# Fitting a nanobody to a surface of rings and charges

How does a binder cover oily side chains when charged ones lie right beside them? Burying a hydrocarbon is favorable, but taking water away from a charge is costly unless a partner replaces it. This site on a bacterial 1,4-alpha-glucan branching enzyme poses both tasks at once.

Target sequence: MSQSQTTTNHDEIRKWAEERQGRPAVVRTKGEGGILRIDFGEPEEAFDPIDWDEFFRIFDENDLAFLYQAKTSDGKSSRFNKFVERDRKG

Starting nanobody: QWQLVESGGGLVQAGGSLRLSCTASGFTFSDALMGWYRQTAGNEREWVAFIDEIDRTAYADSVKGRFTISRDNAKNTVYLQMNSLKPEDTAVYYCAAYDFGPGYAVHWGQGTPVTVSS

Modelled complex:
């Protein structure tokens, strides 16, 4: 199993995504924020494009962290990512 | 090899209900965003509903209040409960999976036809 990493650093997330042709997107819900996604080039009506500023406002506002892999087990670039709850230290 | 297999489509009278199922294999279902789309002849595929890996849901305006998406990770299955059906809901319904695993892919099912008669 390839190693996964977690980050809240905006520049790391943006760089990881852009290196993989990923763009910031959201699936709108009725509340504020919506469901964040990285869009890798499959246009989708539910994936509304947003800029990185808005993406990171939602990311921080919902206390998210970005769980990702740099490479697959065979050494190729990985697109694995998840949005998880940020670990807080009190 | 991944698979998505839809079932539950058919002919139903207006005002009726159907429950569509989509069973997945060949990828980590619990990590995927799952969705339903539909398509009528001569038109582009239309998004219907999404459910993400933590059970947040979103719906197209045309189906809100009538359709409910849900998932059962133990069965690798996503459902679309369709109530108060209208003739304009007639379409081929497609299951979609956004598999954000290492190989990243968007998977599509074969489609299941739904006909709502007046």
């Amino acid at each position: 199993m390839s190693q996964s990493q977690t980050t809240t650093n905006h520049d790391e997330i943006r760089k990881w995504a852009e290196e993989r042709q990923g763009r910031p997107a959201v699936v709108r819900t009725k509340g504020e924020g919506g469901i964040l996604r990285i869009d890798f080039g499959e246009p989708e009506e539910a994936f509304d494009p947003i800029d990185w500023d808005e993406f990171f406002r939602i990311f921080d506002e919902n206390d998210l962290a970005f769980l990702y892999q740099a490479k697959t087990s065979d050494g190729k670039s990985s697109r694995f990512n998840k949005f998880v709850e940020r670990d807080r230290k009190g | 090899q991944w698979q998505l297999v839809e079932s539950g489509g058919g002919l139903v009278q207006a005002g009726g209900s159907l429950r569509l199922s989509c069973t997945a294999s060949g990828f980590t279902f619990s990590d995927a965003l799952m969705g339903w789309y539909r398509q009528t002849a001569g038109n582009e595929r239309e998004w219907v509903a999404f459910i993400d890996e933590i059970d947040r849901t979103a719906y197209a305006d045309s189906v809100k209040g009538r359709f409910t998406i849900s998932r059962d990770n133990a069965k690798n299955t996503v459902y679309l409960q369709m109530n108060s059906l209208k003739p304009e809901d007639t379409a081929v319904y497609y299951c979609a999976a956004y598999d954000f695993g290492p190989g990243y892919a968007v998977h599509w099912g074969q489609g299941t036809p739904v006909t709502v008669s007046s």

All structures and outcomes here are computed, and none is confirmed by experiment. Numbering runs sequentially along each chain rather than by an antibody scheme.

The nanobody starts with all three binding loops on the target. In CDR1, D31 pairs with target K82 and L33 lies against target R37 and F47. In CDR2, F50 covers target V27, A46 and F47, while E53 pairs with target R37. CDR3 brings the rings of Y98, F100 and Y104.

## Step 1: R to N at position 56, P to I at 102, V to N at 106

What happens when two amides arrive and CDR3 exchanges its proline?

Result: The variant ranks worse than the start. Originally R56 touches target I35 and P102 touches target T72, while V106 has no steady partner. The variant cannot be placed reliably, so its contacts are unknown.

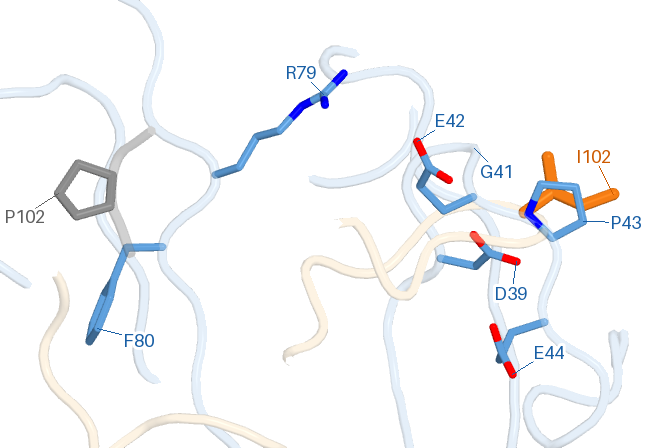
P to I at 102, overlaid on the earlier pose, with the old side chain gray, the new one orange and target residues, including R79 and F80, blue. These views use one predicted model apiece and draw its polar contacts as dashes; the text counts only contacts that most of the models share.

## Step 2: R to Y at position 56, T to S at 57, Y to Q at 104

Suppose CDR2 gains a ring and CDR3 gives one up?

Result: This scores below the start. Binder T57 only grazes target T29, but Y104 rests on target F40 and R79. No dependable pose emerges, and losing that ring is just one possible cause.

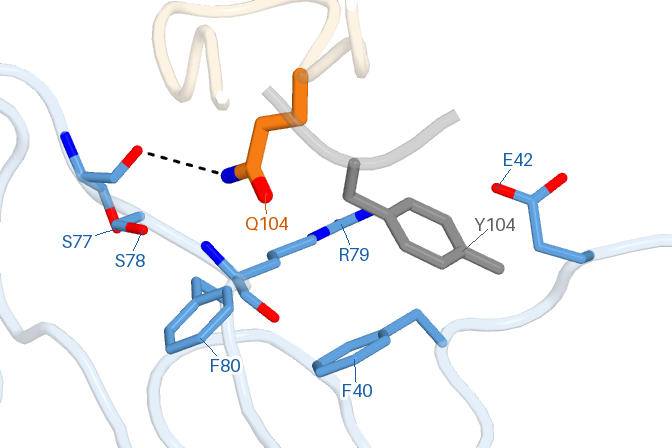
Y to Q at 104, beside target F40 and R79.

## Step 3: L to W at position 33, D to E at 52, T to S at 57

How do larger side chains at 33 and 52 fare?

Result: The set is predicted to weaken binding. L33 meets target R37 and F47, and D52 meets target I35, but the new arrangement is too uncertain to single out any replacement.

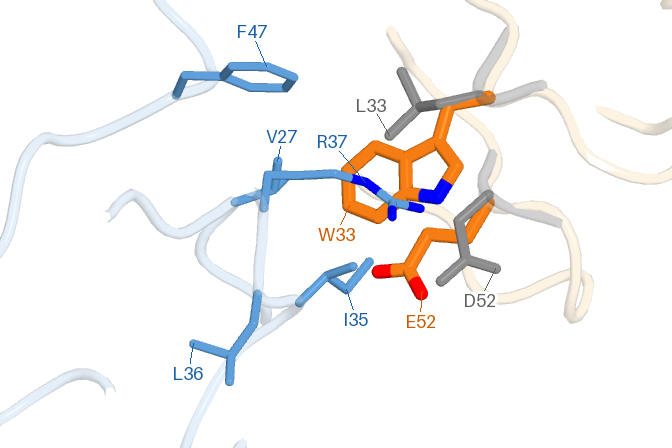
L to W at 33 and D to E at 52, overlaid on the earlier pose near target I35, R37 and F47.

## Step 4: L to E at position 33

What does an acid in CDR1 do beside a target arginine?

Result: It ranks worse, with no trustworthy pose. Leucine offers hydrocarbon to both target R37 and F47. Glutamate could in principle pair with the arginine, but probably suits the phenylalanine ring poorly.

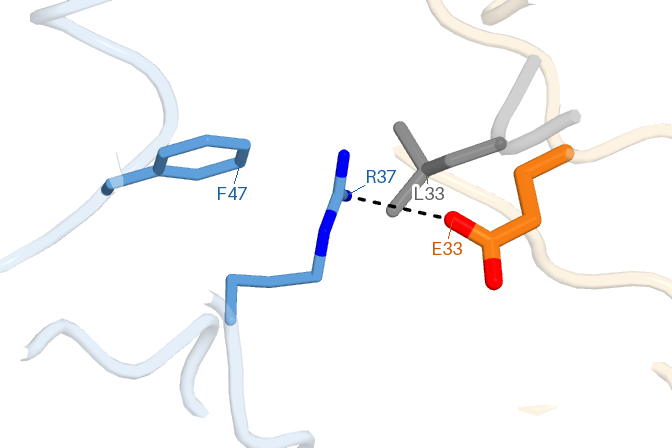
L to E at 33, with target R37 and F47.

## Step 5: R to F at position 56, T to H at 57, Y to F at 104

How about two new rings in CDR2 and one less hydroxyl in CDR3?

Result: The combination scores below the start. Phenylalanines might seem able to inherit the packing on target I35, F40 and R79, but the prediction settles on no clear complex.

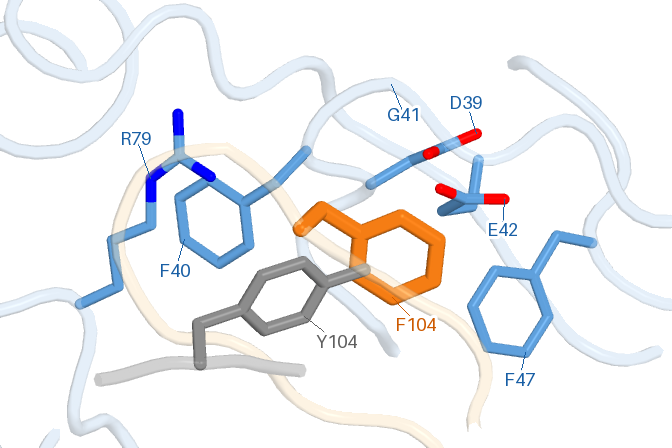
Y to F at 104, overlaid on the earlier pose near target F40 and R79.

## Step 6: R to V at position 56, P to V at 102, V to K at 106

What if a positive charge moves from CDR2 to CDR3, and valine replaces proline?

Result: Predicted binding weakens. As in step 1, the residues touching target I35 and T72 change together, and without a reliable pose their effects cannot be separated.

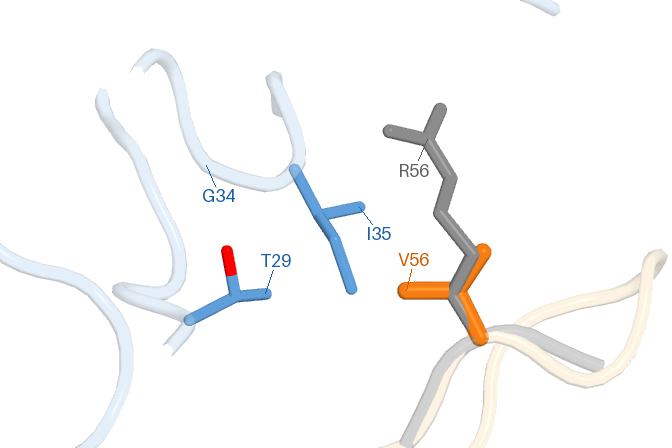
R to V at 56, overlaid on the earlier pose near target T29, G34 and I35.

## Step 7: Y to F at position 104

Does a single CDR3 hydroxyl matter?

Result: Without it the design ranks worse, and its placement becomes doubtful. Y104 leans on target F40 and R79 with no hydrogen bond to the target evident, so the contacts do not explain the preference.

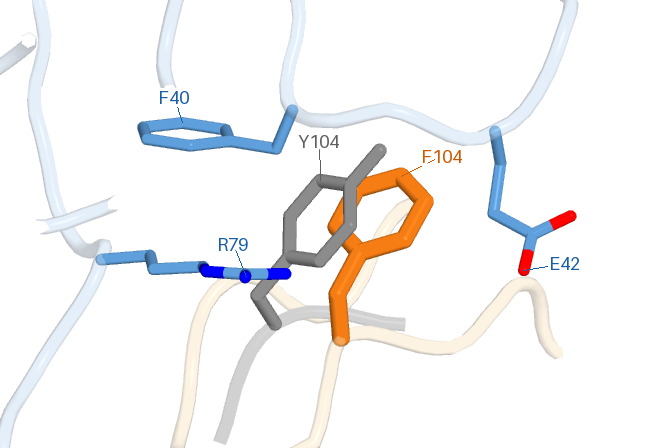
Y to F at 104, with target F40, E42 and R79.

## Step 8: F to E at position 50, P to A at 102, Y to V at 104

Can an acid and two small side chains stand in for three rings?

Result: They score below the start and give no convincing pose. F50 covers nonpolar target V27, A46 and F47, an unlikely home for a charge, though the CDR3 replacements may also contribute.

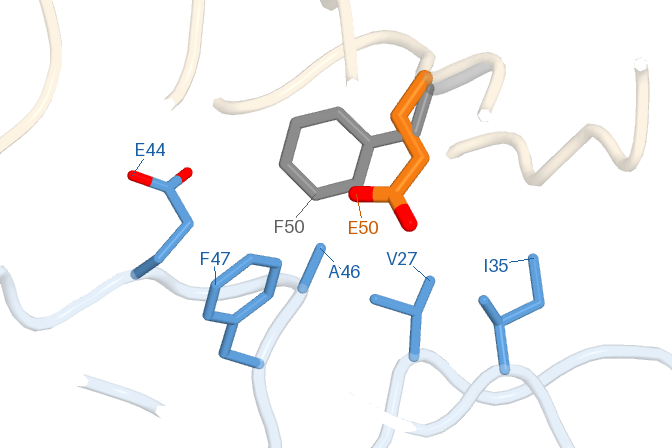
F to E at 50, overlaid on the earlier pose near target V27, A46 and F47.

## Step 9: F to G at position 50, D to S at 52, Y to S at 104

What follows from shrinking side chains in two loops?

Result: This is predicted to weaken binding. The old residues lie against target V27, I35 and F40, among others. Glycine and serine presumably cover less, although the new contacts are unresolved.

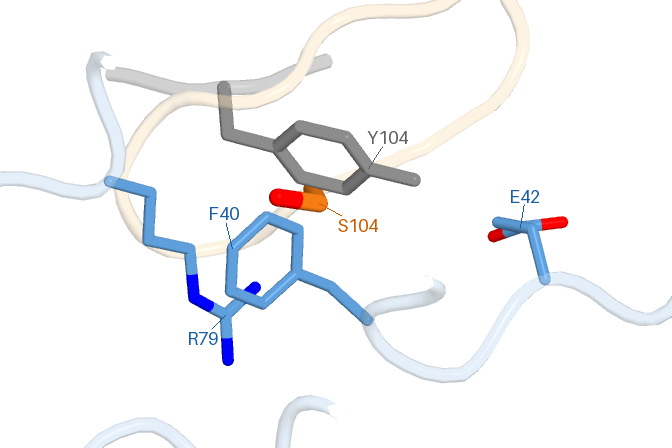
Y to S at 104, overlaid on the earlier pose near target F40, E42 and R79.

## Step 10: L to W at position 33, E to Y at 53, V to H at 106

And if each loop receives an aromatic ring?

Result: The variant ranks about level with the start, which remains the best design so far. W33 spans target V27, I35 and R37. Y53 trades the salt bridge to target R37 for packing on target K82 and a hydrogen bond to the target F83 backbone, and H106 hydrogen-bonds to target E44. Binder D52 loses touch with target I35. Gains and losses appear to cancel, and tryptophan can evidently fit at 33 in this company.

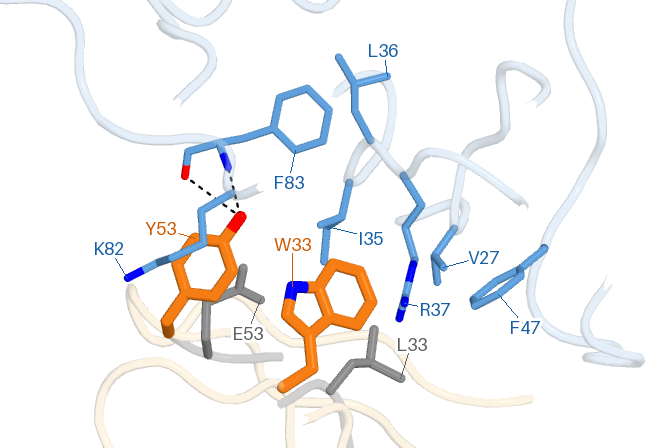
L to W at 33 and E to Y at 53, with target V27, I35, R37, K82 and F83.

## Step 11: D to E at position 52

What does one extra methylene in CDR2 do?

Result: It scores below the start, with no firm placement. D52 sits against target I35, and since the charge is unchanged, length or shape is the likely issue.

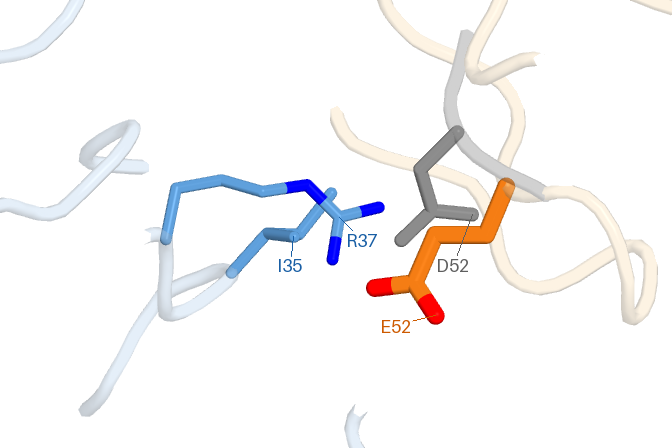
D to E at 52, beside target I35 and R37.

## Step 12: L to I at position 33, F to Y at 50, E to I at 53

How do two conservative replacements combine with removing an acid?

Result: Together they rank worse. Isoleucine cannot form E53's salt bridge to target R37, and both other replacements alter residues touching target F47. The pose is too uncertain to tell which matters.

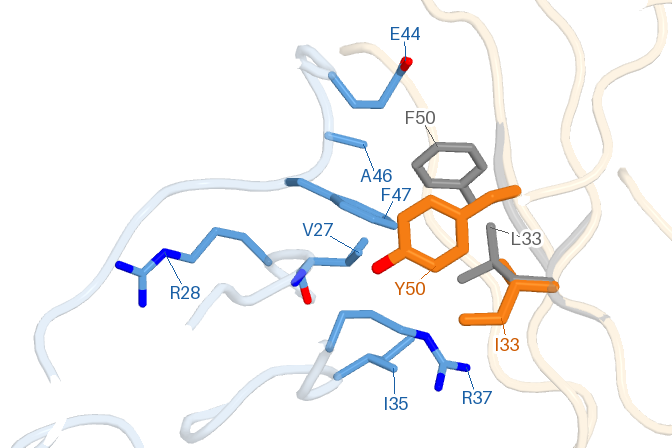
F to Y at 50 and L to I at 33, overlaid on the earlier pose near target V27, R37 and F47.

## Step 13: R to K at position 56, A to V at 58, F to Y at 100

What comes of three modest replacements across CDR2 and CDR3?

Result: They are predicted to strengthen binding, and all three carry forward. K56 keeps the contact with target I35 and hydrogen-bonds to target N62 and the G34 backbone. Where A58 merely brushes target V27 and R28, V58 fits against both and reaches I35. Y100 stays on target R37, adding F40 and a hydrogen bond to the I38 backbone. Binder Y98 loses its hydrogen bond to target E44. Fuller packing and backbone bonding probably help, but no single replacement can take the credit.

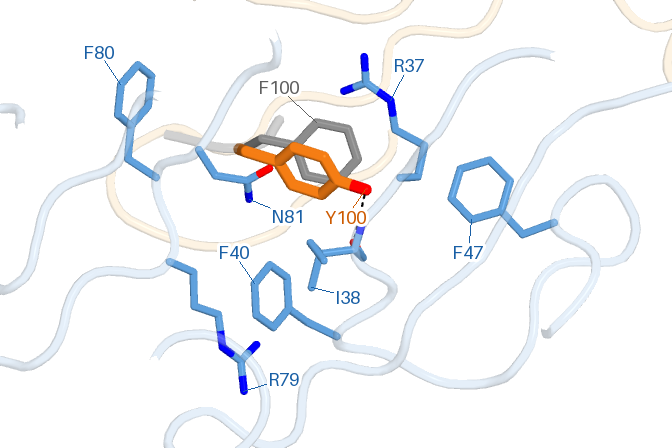
F to Y at 100, with target R37, I38 and F40.

## Step 14: Y to E at position 98

Can an acid take the place of this CDR3 ring?

Result: It scores far below the best design so far and yields no credible pose. Y98 rests on target F47. Glutamate removes that ring and may also repel nearby target E44.

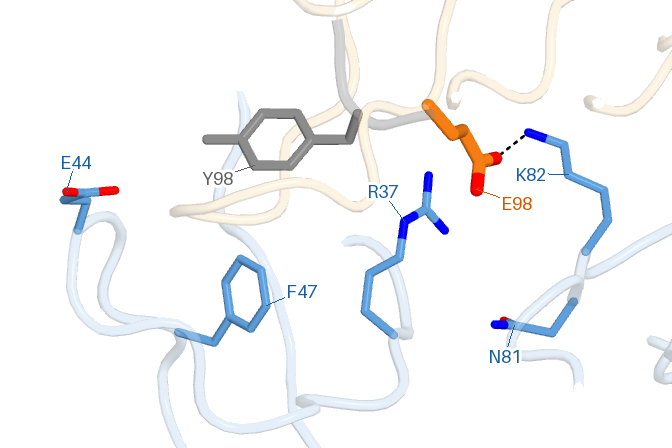
Y to E at 98, near target R37, E44 and F47.

## Step 15: F to Y at position 50, E to W at 53, V to Y at 58

How does CDR2 respond to larger aromatic side chains?

Result: The design ranks far worse. F50 and V58 already share target V27, and E53 pairs with target R37. Crowding or the missing charge could be responsible, but no reliable structure shows which.

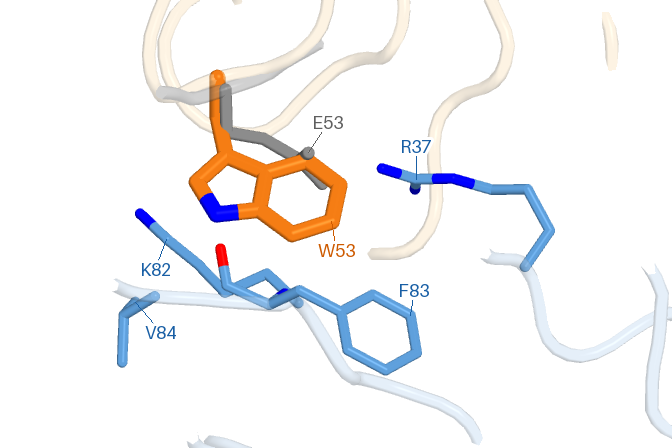
E to W at 53, overlaid on the earlier pose near target R37, K82 and F83.

## Step 16: D to V at position 31

What if a charged CDR1 residue becomes a small hydrophobic one?

Result: This is predicted to strengthen binding greatly, and V31 carries forward. D31 touches target F80 and forms a salt bridge with K82, whereas valine keeps only F80. Elsewhere, binder Y37 and Y98 gain hydrogen bonds to target E44, and P102 bonds backbone to backbone with target R79, while binder K64 loses a salt bridge to target E32. Valine may be a better neighbor for the ring and let the whole interface settle differently. An exposed salt bridge can be worth little, since water competes for both partners.

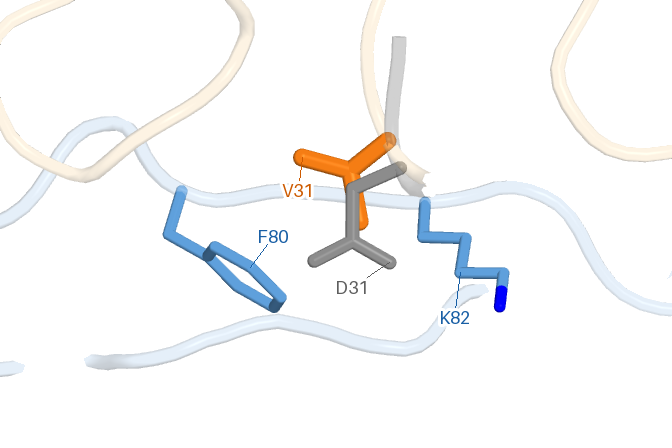
D to V at 31, with target F80 and K82.

## Step 17: K to Y at position 56, Y to W at 100, P to L at 102

What do bulkier, more hydrophobic residues do at these positions?

Result: They score far below the best design so far. The old residues hydrogen-bond to the target backbone at G34, I38 and R79 respectively. Disturbing those bonds is a plausible cause, though the variant's placement is unresolved.

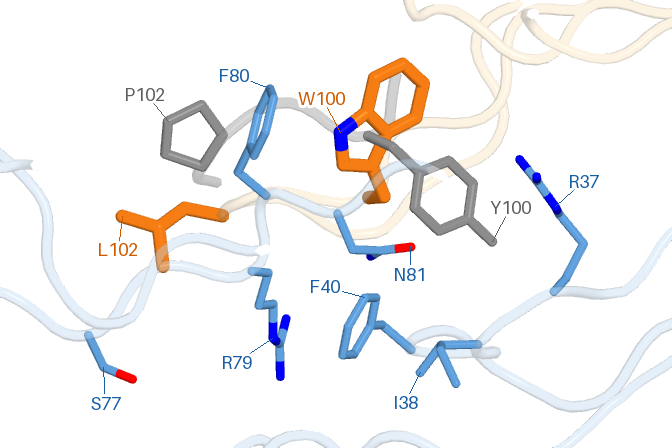
Y to W at 100 and P to L at 102, overlaid on the earlier pose near target I38, R79 and F80.

## Step 18: V to N at position 31, D to N at 52, G to D at 103

How do two amides and a CDR3 acid compare?

Result: The variant ranks worse. N31 leaves target F80 to hydrogen-bond with K82, and N52 stays on target I35. G103 skims target R79, but D103 finds no lasting partner. Binder Y37 and Y98 lose their hydrogen bonds to target E44, which may outweigh the new bond.

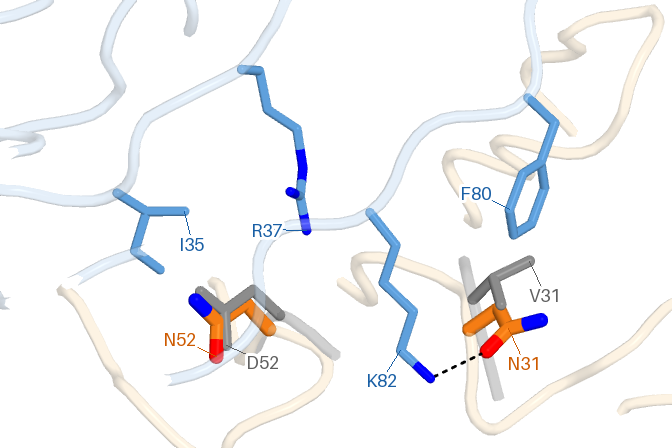
V to N at 31 and D to N at 52, with target I35, R37, F80 and K82.

## Step 19: Y to W at position 100

What does tryptophan do here on its own?

Result: It is predicted to weaken binding sharply. W100 retains target R37 but loses F40 and the I38 backbone bond. Binder P102 also loses target F80 and its backbone bond to R79, though V31 gains contact with target K82. The larger ring lacks tyrosine's hydroxyl and probably shifts CDR3.

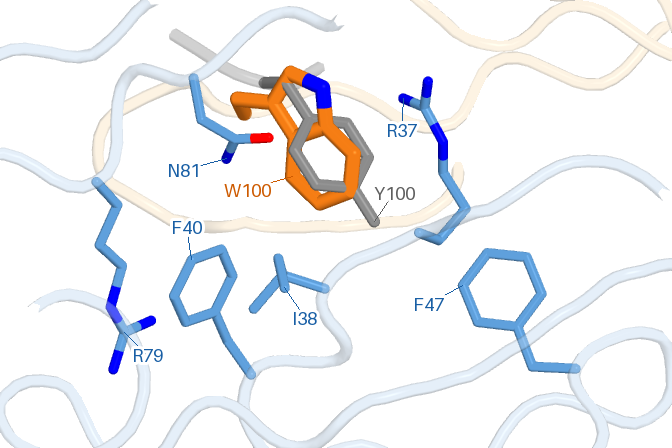
Y to W at 100, with target R37, I38, F40 and R79.

## What this target wants from a binder

The best design overall comes from step 16 and ranks far better than the start, with a confidently predicted interface. It carries D to V at position 31, R to K at 56, A to V at 58 and F to Y at 100.

Final nanobody: QWQLVESGGGLVQAGGSLRLSCTASGFTFSVALMGWYRQTAGNEREWVAFIDEIDKTVYADSVKGRFTISRDNAKNTVYLQMNSLKPEDTAVYYCAAYDYGPGYAVHWGQGTPVTVSS

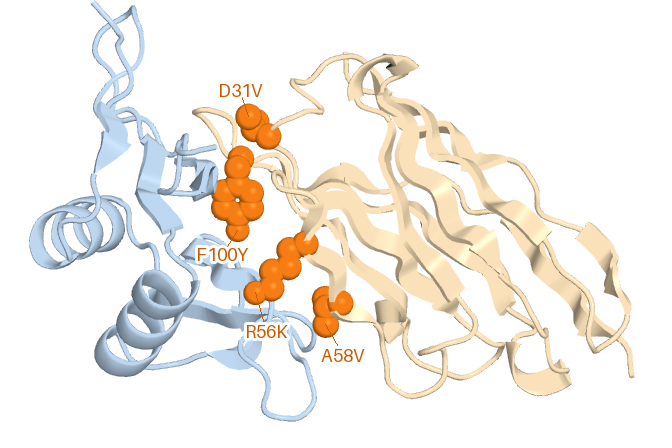
The whole final complex, with the target pale blue, the binder pale orange and side chains that differ from the start as orange spheres.

The predictions favor hydrophobic cover for the target's nonpolar side chains: binder V31 on target F80, and binder L33, F50 and V58 across target V27, I35, A46 and F47, flanked by framework W47. They favor tyrosines at binder positions 98, 100 and 104, where each tested single replacement ranks worse. The preferred design also bonds to the target backbone through E53, K56, Y100 and P102, and supplies partners for charges: E53 for target R37, and Y37 and Y98 for target E44.

The predictions disfavor glutamate at binder positions 33, 52 and 98, aspartate at 31, tryptophan at 100 and phenylalanine at 104. Replacing F50 or P102 also looks risky, although that evidence comes only from combined replacements.